The target is a Knr4/Smi1-like domain-containing protein from Clostridium.

Target sequence: MVIKKMISLRNKLINSKMNVYNEENEIIEVEFSFNNGVTNGEIEKVEKQLKKVFPNSFKNFLKYSNGCKLFNYEELDGFKVLEVNEIIKANNYLKNTLEEDWDEDLLVFCKYIGEDNYISFKYNHNTNDYNVVDCFTEELPEYWNKIAKDFDEFMSKLIDSEGRKYWLLDSI

Starting minibinder sequence: SELARRLAKLLERIGRKRANTIEALAENARSGRPSAPIRKRILQRHLRTHLRMYAIHSEEYAEALAQ

Backbone model:
Amino acid sequence: MVIKKMISLRNKLINSKMNVYNEENEIIEVEFSFNNGVTNGEIEKVEKQLKKVFPNSFKNFLKYSNGCKLFNYEELDGFKVLEVNEIIKANNYLKNTLEEDWDEDLLVFCKYIGEDNYISFKYNHNTNDYNVVDCFTEELPEYWNKIAKDFDEFMSKLIDSEGRKYWLLDSI
Amino acid sequence: SELARRLAKLLERIGRKRANTIEALAENARSGRPSAPIRKRILQRHLRTHLRMYAIHSEEYAEALAQ
């Protein structure tokens, strides 16, 4: 589902770019970049090193594109889905940043472009699957938002919102 | 207390991010880029985001830090 939606989005791009309305309601030209997919073997090496199983939908995406930059405006705004060789470093970085606030159920997979903030899977032991949480390091983890039930929902909502932080738009 | 220590680390992290954003605003003001007005508004949003979390929880955080 998300891969099909991403192919549809890519077909609309002109020179890897498109115009969107940003959070300030200005028309800006954002850029997208993609990579060749990785193999199951390359994913398994990272899973073993992290001692975590990736969600199937995320593995399917990595085989389609080994990470990507989405809605990138001059490296100040947008989101980067991490490449497999960046995931270990990003998880170690957030773990070291949070220290005792680090939760072993987290799996960092996405970074805010232009900010030092992350989006992670969080394993839900009640449902035995991964939810998506906004690891907003300017807030205590108790207040982090669950922003999607899974990877497919996160990507679909991000695409539908044209790169806006849809989880903040409902905040009053 | 444990909460006060966690908040002190959080506030230090917020402070560093705010300083970096303020520096980026100053650099952008000097840049002469055609995109400078749009970049300014994005950076101002980043700065407001740093304050948003503190403003939401300010009384709880102040009480914890006072202990």

All structures and binding effects described here were computed, not measured.

The first trial made the change R39P in the binder's second helix, where Arg39 formed a salt bridge with the target's Glu74 and rested against Leu76. Predicted affinity was far lower, and the starting design remained the parent sequence. The variant could not be reliably placed on the target. Proline removes the positive charge and probably also distorted the helix.

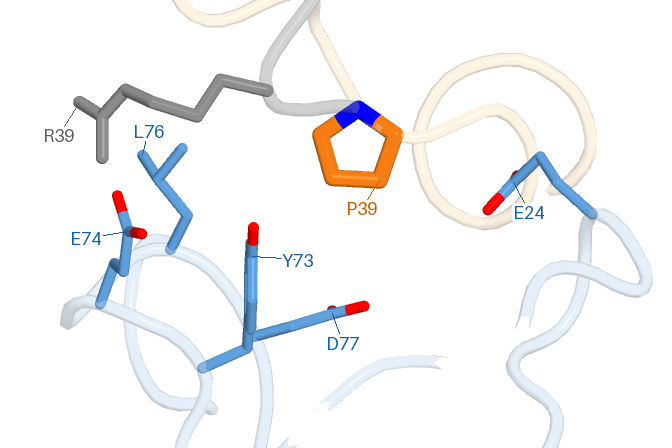
R39P overlaid on the parent pose near target Glu74 and Leu76, with the old side chain gray, the new one orange and target residues blue. Each close-up shows one of several predicted models, with close polar atoms joined by dashes; the discussion ignores those that don't recur across predictions.

The second trial, R39Q, replaced the same arginine with a neutral, polar side chain. This was expected to reduce affinity sharply and was dropped. Gln39 made no lasting contact, and the binder's Arg33 also lost its salt bridge to target Glu74. Since glutamine suits a helix well, the missing charge and reach were the likelier problem.

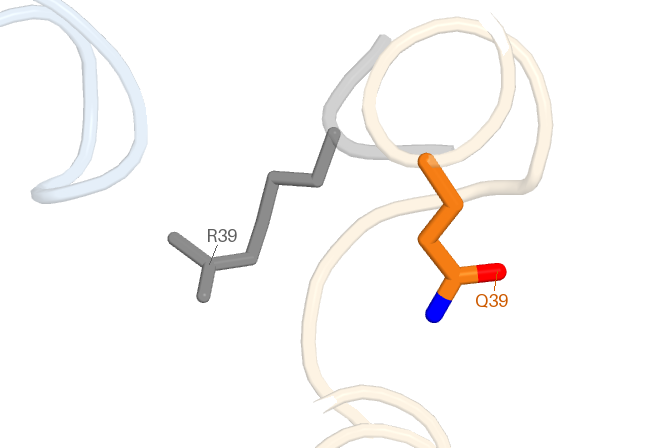
R39Q with the old binder overlaid on the new pose and no target residue close enough to draw.

Next came L10I, S35W and I42V. Leu10, in the first helix, lay against target Glu138, Glu139 and Leu140, while Ser35 hydrogen-bonded to target Glu74 and Ile42 touched target Tyr73. The combination was predicted to be very harmful. Ile10 kept the same partners, but Trp35 and Val42 only grazed the target, and the binder shifted, breaking its Arg39 salt bridge. The altered fit along the second helix may have been responsible.

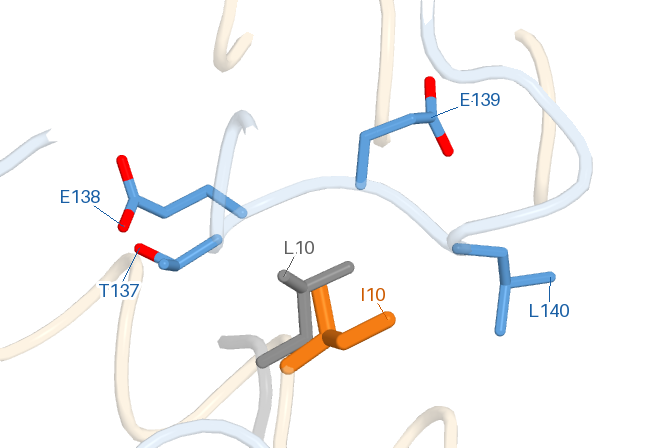
L10I beside target Glu138, Glu139 and Leu140.

The fourth trial combined L10G, K17S and L43D. Besides Leu10, this replaced Leu43, which touched target Leu76, and Lys17, which formed a salt bridge with target Glu138 and hydrogen bonds with Asn117, Thr137 and the Asp116 backbone. Predicted affinity was much lower, and no dependable pose emerged. Each change was suspect: glycine weakens helices, serine lacks lysine's reach and charge, and aspartate brings negative charge to an acidic surface.

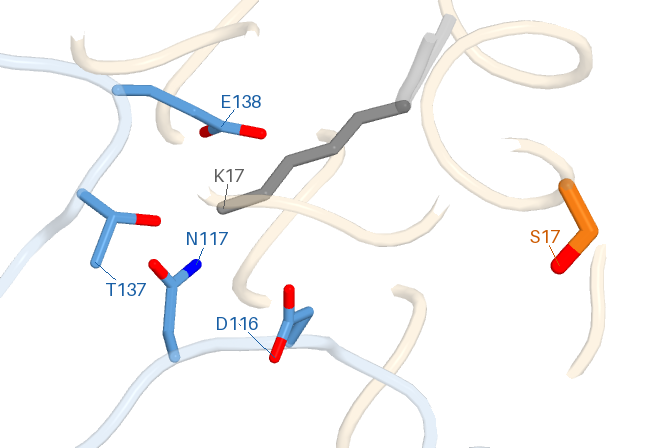
K17S overlaid on the parent pose, with target Asp116, Asn117, Thr137 and Glu138.

R5W, K17H and R41F then put rings in place of three basic side chains, which had paired with target Glu100, Glu138 and Glu26, respectively. Together they were expected to reduce affinity greatly. In a shifted pose, His17 still hydrogen-bonded to target Thr137 and Glu138, Trp5 only brushed target Glu100, and Phe41 settled against target Tyr73, Leu76 and Asp77. These contacts apparently could not replace the salt bridges.

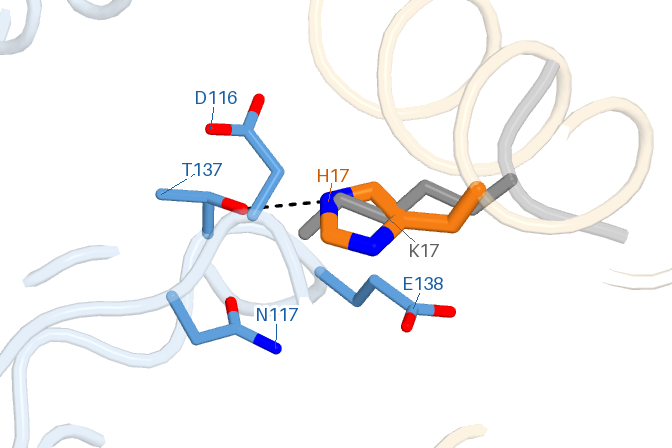
K17H among target Asp116, Asn117, Thr137 and Glu138.

The sixth trial, M53Y, changed a second-helix methionine that lay on target Phe136 and Glu139. It was predicted to be harmless but no improvement, so the parent sequence stayed. Tyr53 kept both contacts and added a hydrogen bond to target Asn145. The site seemed to have room for a ring, though an exposed hydrogen bond often gains little over bonding to water.

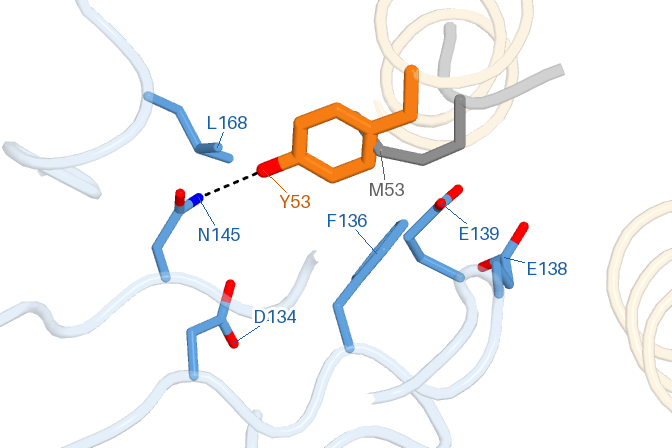
M53Y near target Phe136, Glu139 and Asn145.

The seventh trial brought L3A, R39F and E60D. Leu3 had skimmed target Leu140, Arg39 had paired with target Glu74, and Glu60 had hydrogen-bonded to target Tyr143. Predicted affinity came out far lower. None of the new residues held a contact, and the binder moved, pulling its Ser35 and Ile38 from their partners. Losing Arg39 could have been enough, judging by the single changes there.

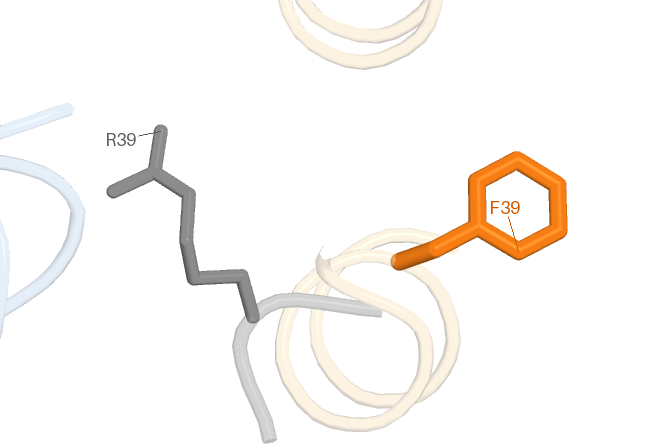
R39F with the old binder overlaid on the new pose and no target residue within drawing range.

R39K, L43T and R52K followed, altering the binder's contacts with target Glu74, Leu76 and Ser171, respectively. The set was predicted to be strongly harmful, and the variant had no trustworthy placement. Both lysines preserved positive charge, so overall charge was evidently not sufficient. Arginine's broader hydrogen-bonding group or leucine's nonpolar bulk may have mattered, but the trial could not separate them.

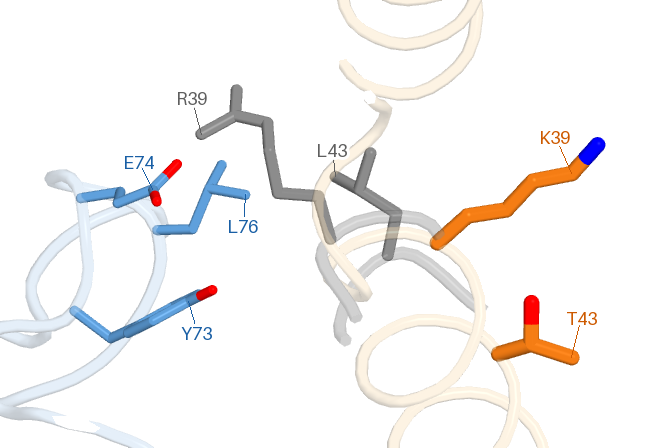
R39K and L43T overlaid on the parent pose, beside target Tyr73, Glu74 and Leu76.

The ninth trial introduced H46R, M53F and Y54F in the second helix. His46 hydrogen-bonded to the target's Leu76 backbone and touched Glu115, Met53 lay on target Phe136 and Glu139, and Tyr54 had no regular partner. Predicted affinity was higher, and this became the parent sequence. Arg46 kept the backbone bond, added another to target Gly114 and formed a salt bridge with Glu115. Phe53 touched target Phe136, Glu138 and Glu139, while Phe54 stayed out of contact. Arginine's fit to the acidic patch was a plausible cause, although it was not tested alone.

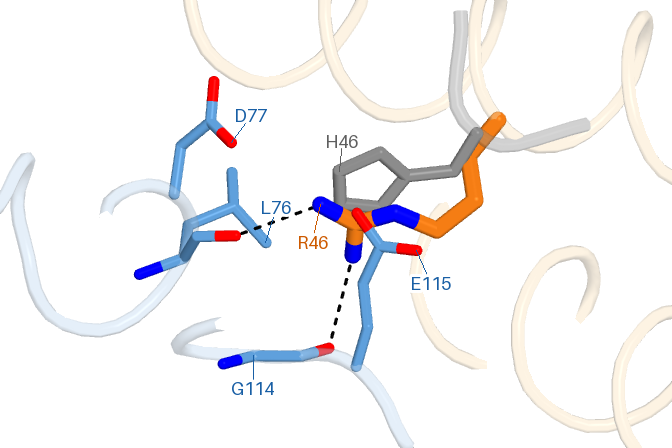
H46R with target Leu76, Asp77, Gly114 and Glu115.

R45Y replaced a binder arginine that formed salt bridges with target Glu23, Glu24 and Asp77 but also sat near the target's positive Lys165. The change was expected to reduce affinity and was not kept. Tyr45 found no stable partner, suggesting that attraction to the acidic cluster had outweighed any repulsion from the lysine.

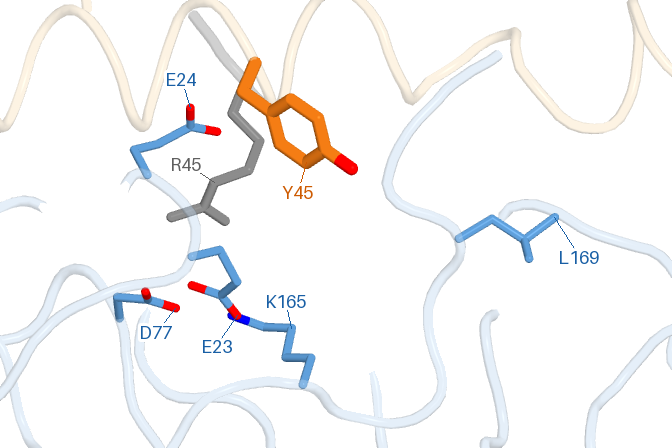
R45Y near target Glu23, Glu24, Asp77 and Lys165.

In the eleventh trial, R41H changed the arginine that lay against target Glu26 and paired with its charge. Predicted affinity was much lower. His41 instead touched target Lys165 and Leu168, in a shifted pose that cost the binder its Ser35 and Ile38 contacts. The binder had also moved in the variant carrying Phe41, so this salt bridge probably helped position the helix.

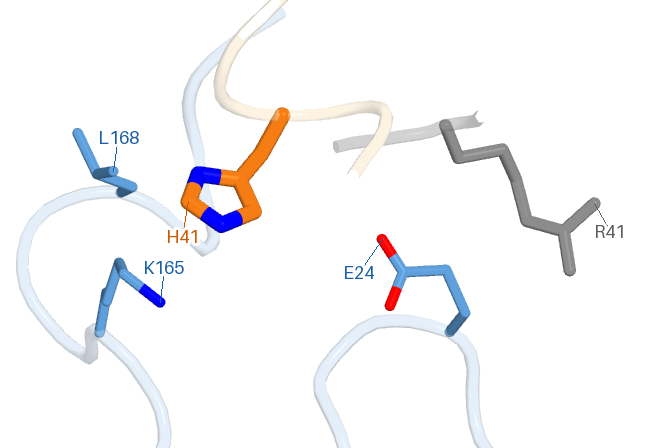
R41H with the old binder overlaid on the new pose, showing target Glu24, Lys165 and Leu168.

L10N, I14T and F53R made three nonpolar binder residues polar, all of which had rested on the target loop running from Phe136 to Leu140. This was predicted to be harmful. Asn10 retained only target Leu140, Thr14 still touched target Glu138, and Arg53 gained a salt bridge to target Glu139. The loop may favor nonpolar cover despite its acidic residues.

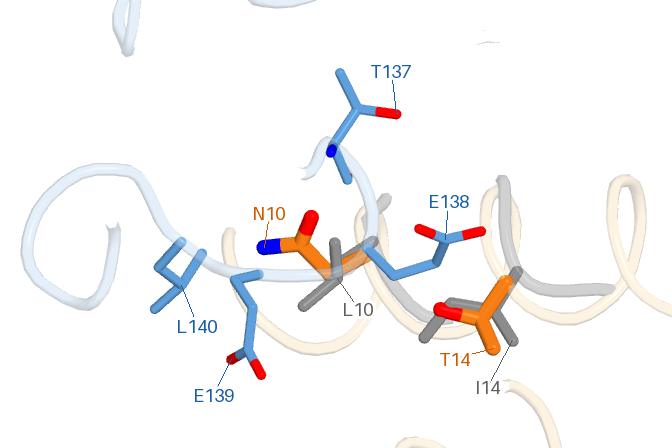
L10N and I14T beside target Glu138, Glu139 and Leu140.

The thirteenth trial combined R13M, K17V and I42L. Arg13 hydrogen-bonded to the target backbone at Thr97 and Thr137, Lys17 held its network around target Glu138, and Ile42 touched target Tyr73, Leu76 and Asp77. These changes were expected to reduce affinity severely. Leu42 kept the same neighbors, whereas Met13 and Val17 touched the target without polar bonds, and the binder's Lys9 and Arg45 each lost a salt bridge. The missing polar interactions were the likeliest explanation.

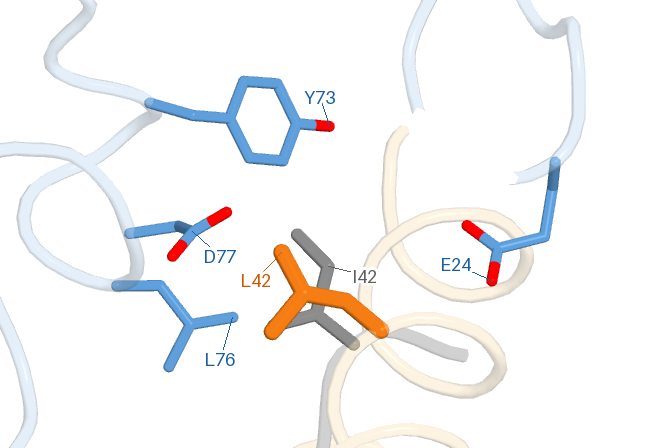
I42L with target Tyr73, Leu76 and Asp77.

A62R changed an alanine near the end of the binder's second helix that had no consistent contact with the target. It was predicted to be helpful and joined the parent sequence. Arg62 made no lasting contact either, so contacts did not explain the gain. Longer-range attraction to the acidic target was one possibility.

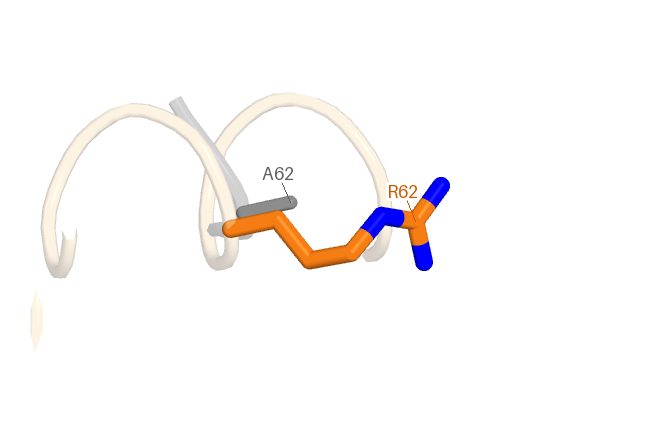
A62R, with no target residue near enough to show.

R46K, H50Y and F53M came next. Arg46 now paired with target Asp77 and Glu115, His50 hydrogen-bonded to target Glu138, and Phe53 rested on target Phe136. Predicted affinity was essentially unchanged, and the parent sequence was retained. Lys46 kept both salt bridges and the bond to the target's Leu76 backbone, Tyr50 touched target Glu138 without a hydrogen bond, and Met53 still covered target Phe136. Enough of the original chemistry apparently survived, though opposing effects could have cancelled.

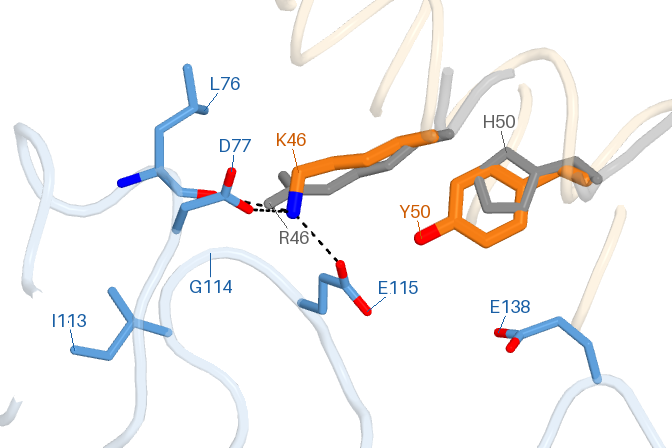
R46K and H50Y near target Leu76, Asp77, Glu115 and Glu138.

The sixteenth trial made L43R, T49G and H50Y, at positions touching target Leu76, Phe136 and Glu138, respectively. Predicted affinity was far lower, with no reliable pose to inspect. Tyr50 had just been tolerated in another combination, which cast more suspicion on the helix-weakening glycine and the loss of nonpolar Leu43.

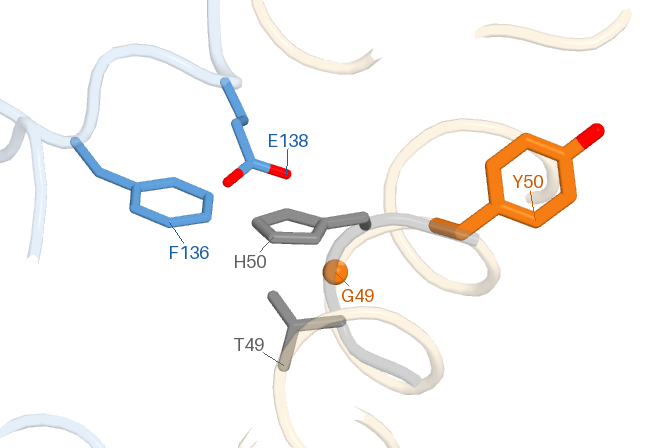
T49G and H50Y overlaid on the parent pose, beside target Phe136 and Glu138.

The best design overall came from the fourteenth trial. It carried H46R, M53F, Y54F and A62R, and its predicted affinity was higher than that of the starting design.

Final sequence: SELARRLAKLLERIGRKRANTIEALAENARSGRPSAPIRKRILQRRLRTHLRFFAIHSEEYREALAQ

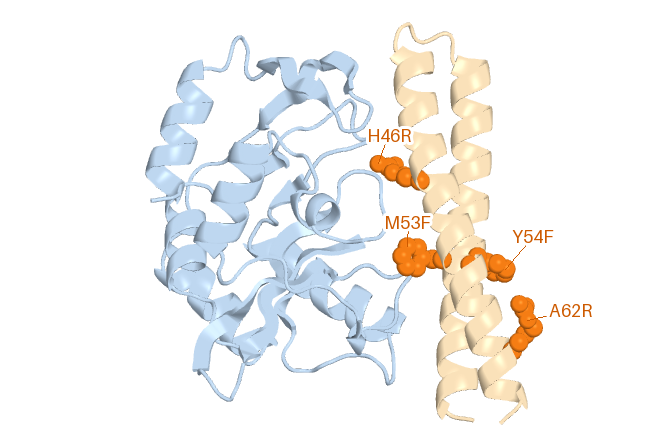
The final complex, with the target pale blue, the binder pale orange and side chains that differ from the start as orange spheres.

Against this target, the predictions favor a helical binder that reaches acidic patches with long, positive side chains. The clearest cases are binder Arg39 at target Glu74, Arg41 at target Glu26, and Arg45 at target Glu23, Glu24 and Asp77. Combined changes also support Arg13 and Lys17 on the first helix, and arginine or lysine at position 46, facing target Glu115. Arg62 is favored without any steady contact.

Between these charges, the predictions lean toward nonpolar residues: binder Leu10 and Ile14 on the target loop around Glu138, Ile42 and Leu43 near target Leu76, and phenylalanine, methionine or tyrosine at position 53 over target Phe136. They argue against trading salt bridges for neutral side chains, putting proline or glycine in the helices, and replacing nonpolar contacts with polar or charged residues, even positive ones.